User: The target is large ribosomal subunit protein bL21 from Granulibacter bethesdensis.

Target sequence: MFAVIRTGGKQYRVTPNAVLKVEKLEAEPGSTITFTDVLAVGGEGNLTIGAPVVAGASVTATVIAQDRLDKIVVFKKRRRQNSRRKNGHRQHVTVLRVGDIVAA

Starting nanobody, numbered sequentially along the chain: QVQLVEYGGGSVQAGGYLRLSCVASGSDDSIYYGGWYRQAPGKERELVASIYGGDGTEYADSVKGRFTISRDNAKNTVYLQMNSLKPEDTAVYYCAALFRDDMGEAYWGQGTQVTVSS

Predicted structure:
Amino acid sequence: MFAVIRTGGKQYRVTPNAVLKVEKLEAEPGSTITFTDVLAVGGEGNLTIGAPVVAGASVTATVIAQDRLDKIVVFKKRRRQNSRRKNGHRQHVTVLRVGDIVAA
Amino acid sequence: QVQLVEYGGGSVQAGGYLRLSCVASGSDDSIYYGGWYRQAPGKERELVASIYGGDGTEYADSVKGRFTISRDNAKNTVYLQMNSLKPEDTAVYYCAALFRDDMGEAYWGQGTQVTVSS
């Protein structure tokens, strides 16, 4: 069984026990988050596509860590014109382990 | 192109040992999260062991005291030392990894068969 969830403006295909990094979410390590923006649920020849979400479907996940990427996200930082793009600090992320996928 | 390849699977008698290796290629980045999972026929893939952050580890209750996860980031490799193997450990073992600067889902290996005969 898999699901497609939307969080932080991005879509992620997830399966039970999968680990992923997503855009920062406000939650403490060890806590559980429930995603209801489930765009699809499927597996073994079955597929339910949301319009835009699958009503009643949910995905739970446990927060493993709140962290930052090592690399600095910058645009045009030195030898070019001044840039008003992404700033020069490290992007914050949340590391999750997927728990249950509930089909509607 | 990131690829994970598992090595070290095979057949062994109960009470034996195996050491699995998961070698990552195609990335300049270091492994942030490494995990070993297994899937027996007709069952969901389950977490066996994981290593993350500064050296935090997590083990399934069924393998505590018998299996040890470790990593070598200079070689982009995650290891699983499996001791005191039981027939119940028979499964396909998969490696999963997240790299320090990558976003999204973990990469998965193709799997390696471990068979423990009584």

Expert: Every structure and binding outcome here comes from a computed prediction rather than a measurement.

User: The first round is R100K in the binder's CDR3. Arg100 forms a salt bridge with target Asp70 and a backbone hydrogen bond to target Lys21. Is the variant worth synthesizing for tighter binding?

Expert: Probably not; predicted binding is about the same, so Arg100 stays. Lysine keeps the backbone bond and touches Asp70 without the salt bridge, suggesting that this charge pair contributes little.

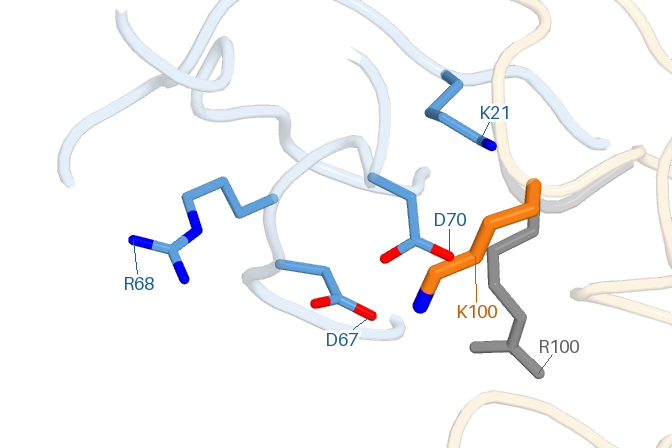
R100K near target Lys21 and Asp70, with the old side chain gray, the new one orange and target residues blue. These views use one predicted model apiece and draw its polar contacts as dashes; the description keeps to bonds found in a majority of the models.

User: Next, R100L comes with D101S. The binder's Asp101 lies against target Asp70 and Lys71 and hydrogen-bonds to their backbone. Does the pair tend to improve or spoil binding?

Expert: It is predicted to spoil it and is dropped. No reliable bound structure emerges, so contacts cannot explain the loss, and either replacement could be responsible.

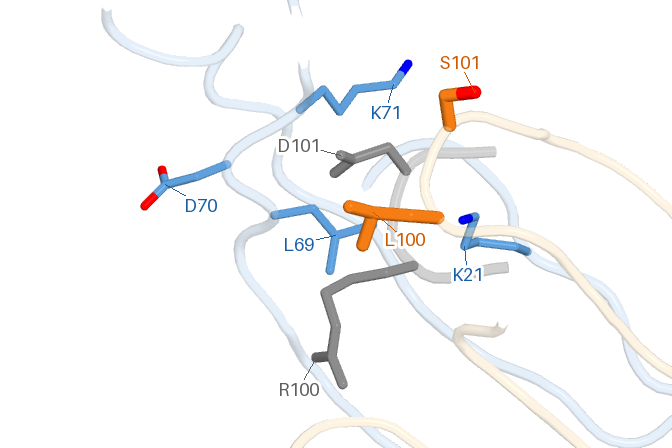
R100L and D101S near target Lys21, Asp70 and Lys71.

User: In CDR3, Asp102 bonds through its backbone to target Lys21, while Met103 rests against target Lys21, Val22, Glu23, Leu69 and Val93. Would D102S with M103L make the binder better?

Expert: Probably not; the prediction is worse, and the starting design stands. The binding position becomes uncertain. Leucine might fit that broad patch less well than flexible methionine, but its effect cannot be separated from the serine's.

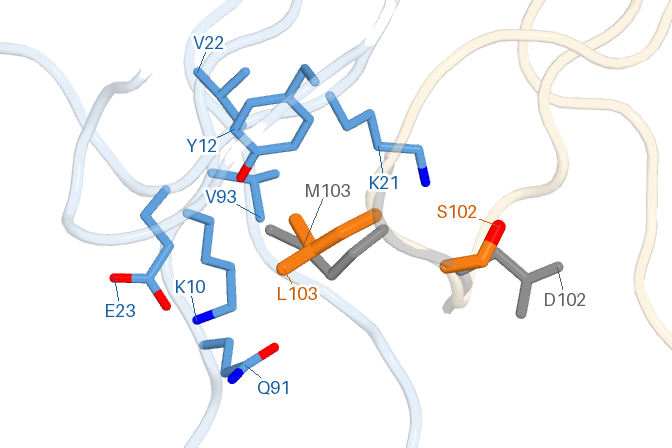
D102S and M103L near target Lys21, Val22, Glu23 and Val93.

User: Tyr33 in CDR1 sits against target Val19. Does Y33M weaken the interaction?

Expert: Yes, the predicted interaction is far weaker, so Tyr33 stays. No dependable complex is modelled. Methionine is also hydrophobic, so the ring's shape or its hydroxyl may be what matters.

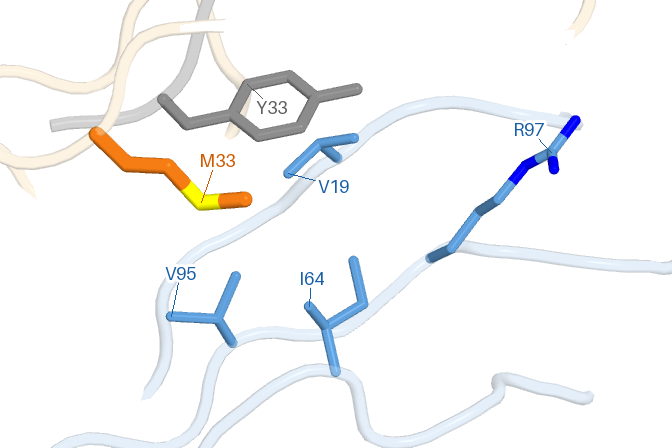
Y33M near target Val19, Ile64, Val95 and Arg97.

User: D101N and D102Q change the two CDR3 aspartates that contact target Asp70, Lys71 and Lys21. Does this variant bind more tightly or more loosely than the best design so far?

Expert: More tightly, by prediction, and both replacements carry forward. Asn101 hydrogen-bonds to the side chain and backbone of target Asp70, while Gln102 only grazes target Lys21 and Leu69. The binder's Tyr32 also gains contact with Lys21. Swapping a negative charge beside Asp70 for a hydrogen-bond donor plausibly helps, though neither replacement is tested alone.

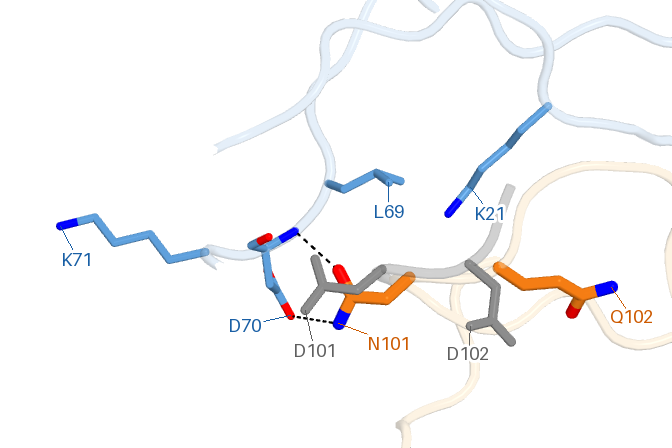
D101N and D102Q near target Lys21, Leu69, Asp70 and Lys71.

User: Glu58 in CDR2 forms a salt bridge with target Arg97, and binder Asn101 bonds to target Asp70. Would you expect E58D with N101D to help engagement?

Expert: No, it should hinder engagement severely, and both are discarded. The model cannot place this binder with confidence. The shorter Asp58 may fall short of Arg97, and Asp101 restores a negative charge near Asp70, but the blame cannot be divided.

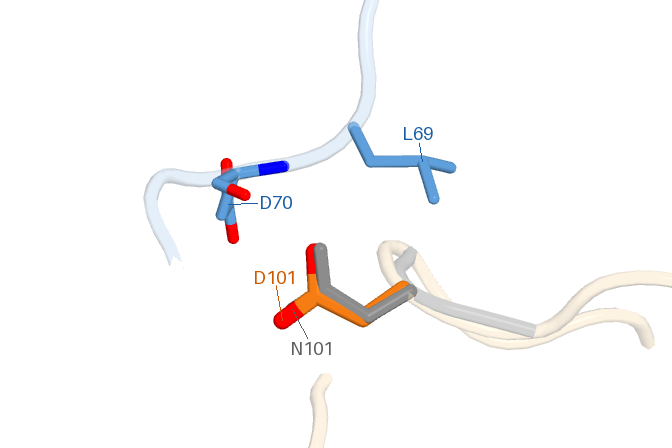
N101D near target Leu69 and Asp70, with the variant laid onto the earlier design's pose.

User: Glu105 in CDR3 now forms a salt bridge with target Arg13, hydrogen-bonds to target Thr15 and touches target Ala18. Is E105Q worth making?

Expert: No, it is predicted to bind worse, so Glu105 remains. Glutamine makes only a hydrogen bond to the backbone of Arg13. It seems to give up the glutamate's contacts without gaining enough in return.

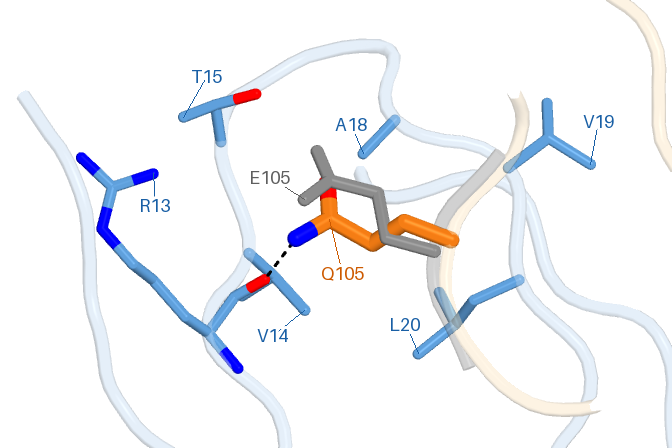
E105Q near target Arg13, Thr15 and Ala18.

User: Ala106 in CDR3 shares a backbone-to-backbone hydrogen bond with target Val19. Does A106Q improve or spoil binding?

Expert: It improves predicted binding greatly and joins the best design so far. Gln106 keeps that bond, adds a side-chain hydrogen bond to Val19's backbone and rests against target Ala18. A long polar side chain seems well suited to securing this strand's exposed backbone. Elsewhere, target Arg97 trades its salt bridge with binder Glu58 for hydrogen bonds with binder Tyr33 and Ser50.

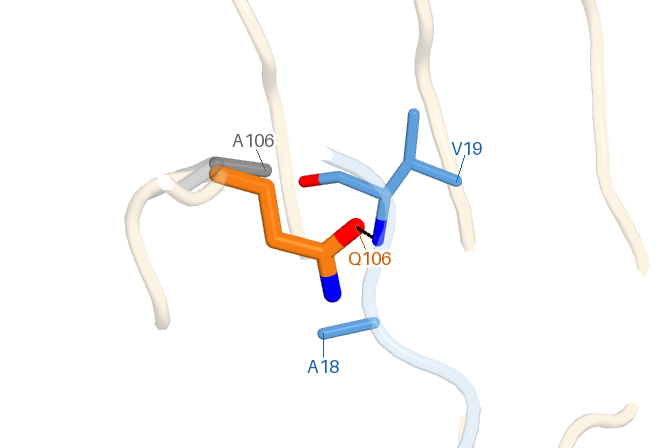
A106Q near target Ala18 and Val19.

User: Would Q106L, replacing that glutamine against target Ala18 and Val19, make the binder better?

Expert: Probably not; it looks worse in the prediction, and Gln106 is kept. Leucine touches both residues but makes neither hydrogen bond to Val19. Hydrophobic contact alone appears to be a poor substitute here.

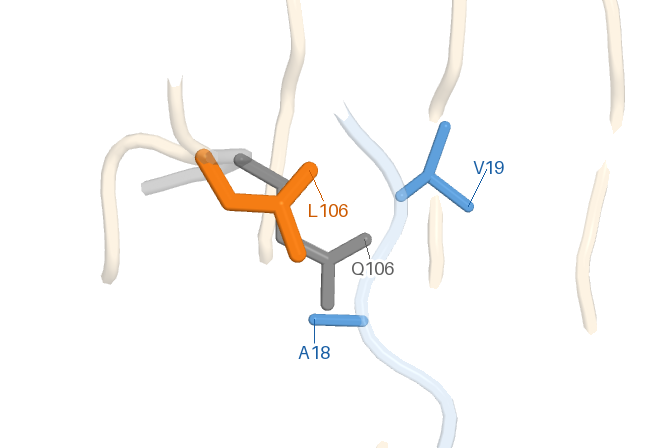
Q106L near target Ala18 and Val19.

User: Tyr52 in CDR2 touches target Ile64 and hydrogen-bonds to target Arg97. Binder Glu105 pairs with target Arg13 and contacts Val14, Thr15 and Ala18 there. Does Y52W with E105V weaken the interaction?

Expert: No, the modelled interaction tightens, and both carry forward. Trp52 spans target Val19 and Ile64, Val105 settles against target Tyr12 and Leu20, and the binder's Glu58 regains its salt bridge with Arg97. New hydrophobic contacts may outweigh the lost polar ones, a compensation that Gln105 lacked. Neither replacement can be credited alone.

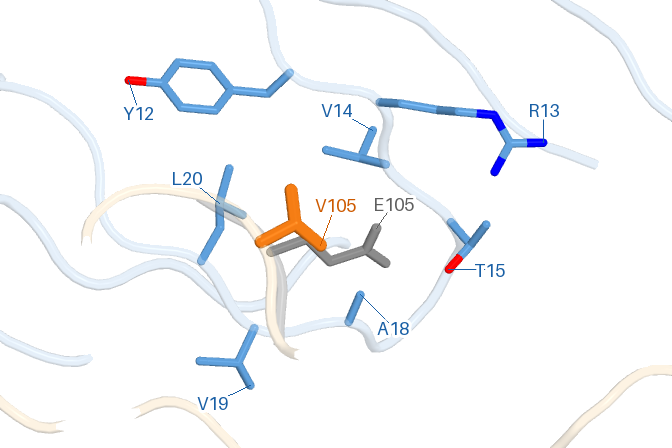
E105V near target Tyr12, Arg13 and Leu20.

User: N101K and Q106W replace the binder residues that hydrogen-bond to target Asp70 and Val19. Is binding tighter or looser than in the best design so far?

Expert: Far looser, according to the prediction, so neither is kept. No trustworthy arrangement of the complex appears. Lysine could in principle pair with Asp70, but both new side chains are larger and may disrupt the existing hydrogen bonds.

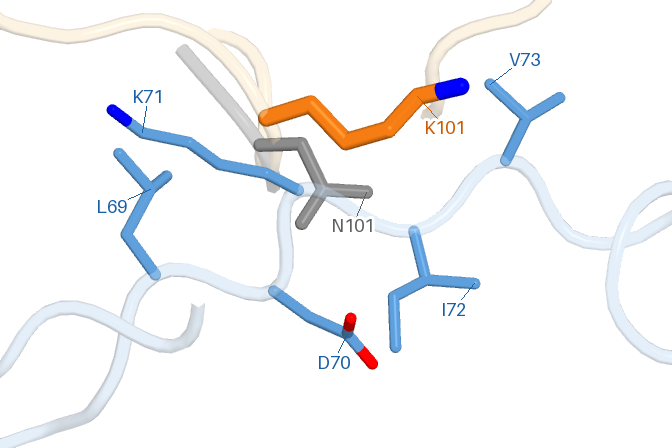
N101K near target Leu69, Asp70 and Lys71.

User: Binder Arg100 now touches target Asp70 and bonds through its backbone to target Lys21. Binder Met103 covers the target's Lys21 to Glu23, Leu69, Gln91 and Val93. Would you expect R100G with M103I to help?

Expert: No, predicted engagement is about the same, and the best design so far stands. Gly100 makes backbone bonds to Lys21 and Asp70, while Ile103 keeps the patch apart from Leu69 and Gln91. Binder Asn101 loses its bonds to Asp70, perhaps offset by new contacts such as binder Tyr32 with target Asp67. As with R100K, the arginine side chain looks dispensable.

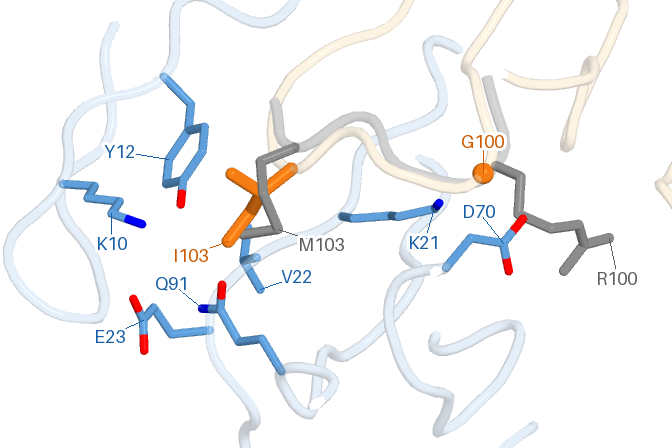
R100G and M103I near target Lys21, Val22, Glu23 and Asp70.

User: In CDR3, Leu98 lies along target Val19, Leu20 and Lys21, and Gly104 bonds backbone to backbone with Lys21. Is L98W with G104W worth synthesizing?

Expert: No, it is predicted to bind far worse and is set aside. The model finds no convincing way to seat it. One or both bulky rings probably crowd a loop that needs to lie close to the target strand.

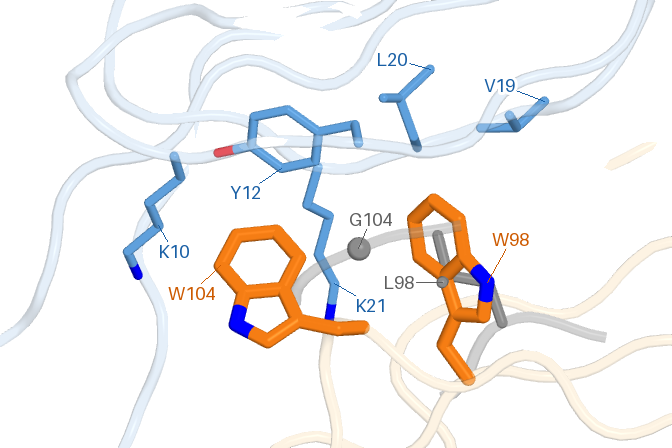
L98W and G104W near target Tyr12, Val19, Leu20 and Lys21.

User: Tyr32 in CDR1 rests against target Lys21 and Val95, and binder Asn101 bonds to target Asp70. Does Y32Q with N101V improve or spoil binding?

Expert: It spoils predicted binding badly, so both are dropped. Gln32 hydrogen-bonds to target Lys21 and Asp67 but leaves Val95. Val101 touches target Asp70, Lys71 and Ile72 without hydrogen bonding. Losing the ring, the asparagine's bonds or both could account for this.

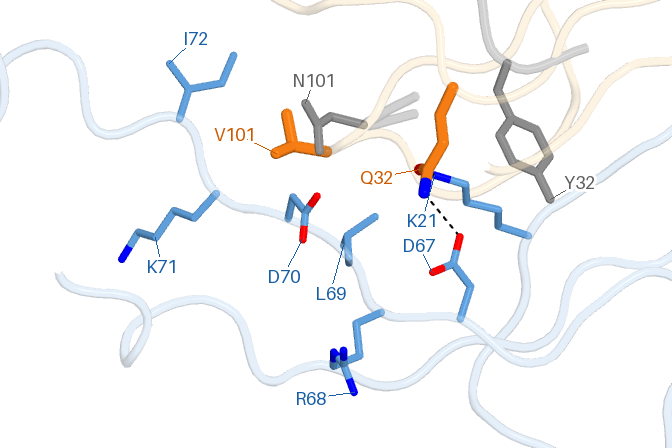
Y32Q and N101V near target Lys21, Asp67, Asp70 and Lys71.

User: Would Y32I alone, replacing the ring against target Lys21 and Val95, make the binder better?

Expert: Probably not; the prediction is far worse, and Tyr32 stays. Isoleucine only brushes Lys21 and misses Val95, while binder Leu98 and Val105 lose contact with target Val19 and Tyr12, respectively. Hydrophobicity without the ring's reach seems insufficient.

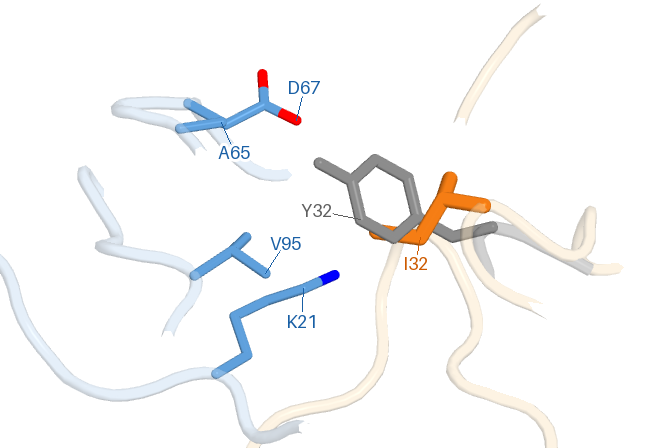
Y32I near target Lys21, Asp67 and Val95.

User: Does Y32S, at that same position against target Lys21 and Val95, weaken the interaction?

Expert: Yes, it is expected to weaken it greatly and is not kept. Serine hydrogen-bonds to Lys21 but loses Val95. Glutamine, isoleucine and serine all forfeit that contact, suggesting that the broad ring is valuable because it covers both Val95 and the lysine.

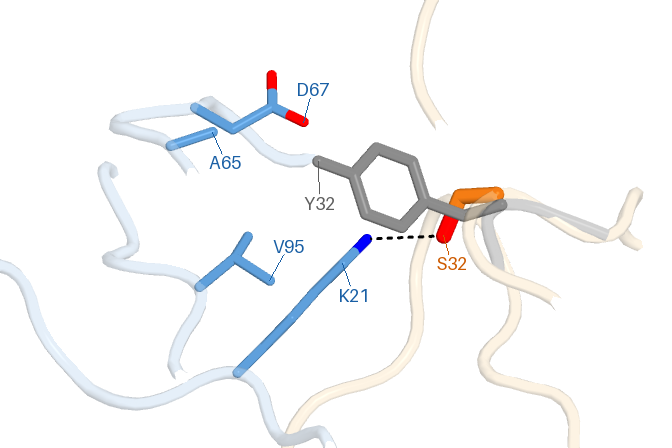
Y32S near target Lys21, Asp67 and Val95.

User: Binder Glu58 pairs with target Arg97, and Phe99 in CDR3 bonds through its backbone to target Lys21. With E58Y and F99L, is binding tighter or looser than in the best design so far?

Expert: Much looser in the prediction, so neither carries forward. Leu99 keeps the backbone bond, but Tyr58 finds no lasting partner, and binder Ser50 also loses its bond to Arg97. Leaving that arginine without these partners is a plausible cost, though Phe99 might also support the loop's shape.

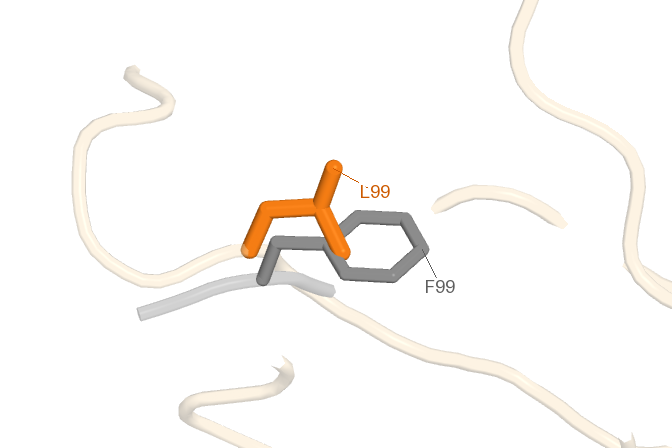
F99L, with no target residue close enough to be drawn.

User: Binder Trp52 spans target Val19 and Ile64, while binder Gln106 touches target Ala18 and bonds twice to Val19. Would you expect W52D with Q106V to help engagement?

Expert: No, it should hinder it greatly, and both are rejected. Asp52 makes no stable target contact, as might be expected of a short, charged residue facing a hydrophobic patch. Val106 touches Val19 and keeps the backbone bond but cannot make glutamine's side-chain bond. Both losses may contribute.

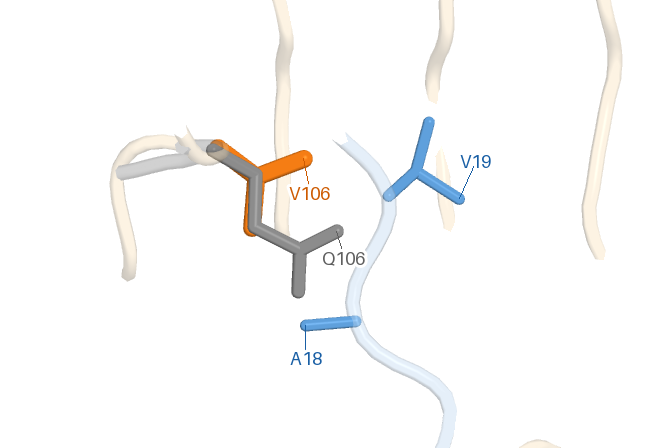
Q106V near target Ala18 and Val19.

User: Which design is best overall, and what does this target want from a binder?

Expert: The best carries Y52W, D101N, D102Q, E105V and A106Q. It is predicted to bind far better than the starting nanobody, with a confidently modelled interface.

Final sequence: QVQLVEYGGGSVQAGGYLRLSCVASGSDDSIYYGGWYRQAPGKERELVASIWGGDGTEYADSVKGRFTISRDNAKNTVYLQMNSLKPEDTAVYYCAALFRNQMGVQYWGQGTQVTVSS

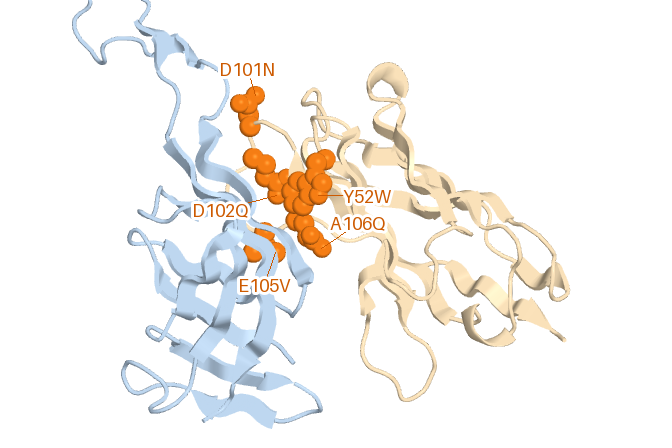
The final complex, with the target pale blue, the binder pale orange and side chains that differ from the start as orange spheres.

The predictions favor a CDR3 that lies closely along the target strand from Val19 to Lys21, held by backbone hydrogen bonds from binder positions 99, 100, 104 and 106. Glutamine at 106, with its extra bond to Val19, gives the clearest single gain.

Around that strand, they favor tyrosines at binder positions 32 and 33, covering target Lys21, Val95 and Val19. Trp52 and Val105, introduced together, add hydrophobic contact with target Val19, Ile64, Tyr12 and Leu20, alongside the binder's Leu98 and Met103. The preferred polar partners are a neutral Asn101 for target Asp70, and Glu58 with Ser50 for target Arg97. Position 100 tolerates lysine, and glycine when accompanied by Ile103.

The predictions argue against removing either CDR1 ring, putting leucine at 106 or putting glutamine at 105. On the less certain evidence of paired replacements, they also disfavor bulky residues at 98 and 104, aspartate at 52 or 101, and giving up the glutamate at 58.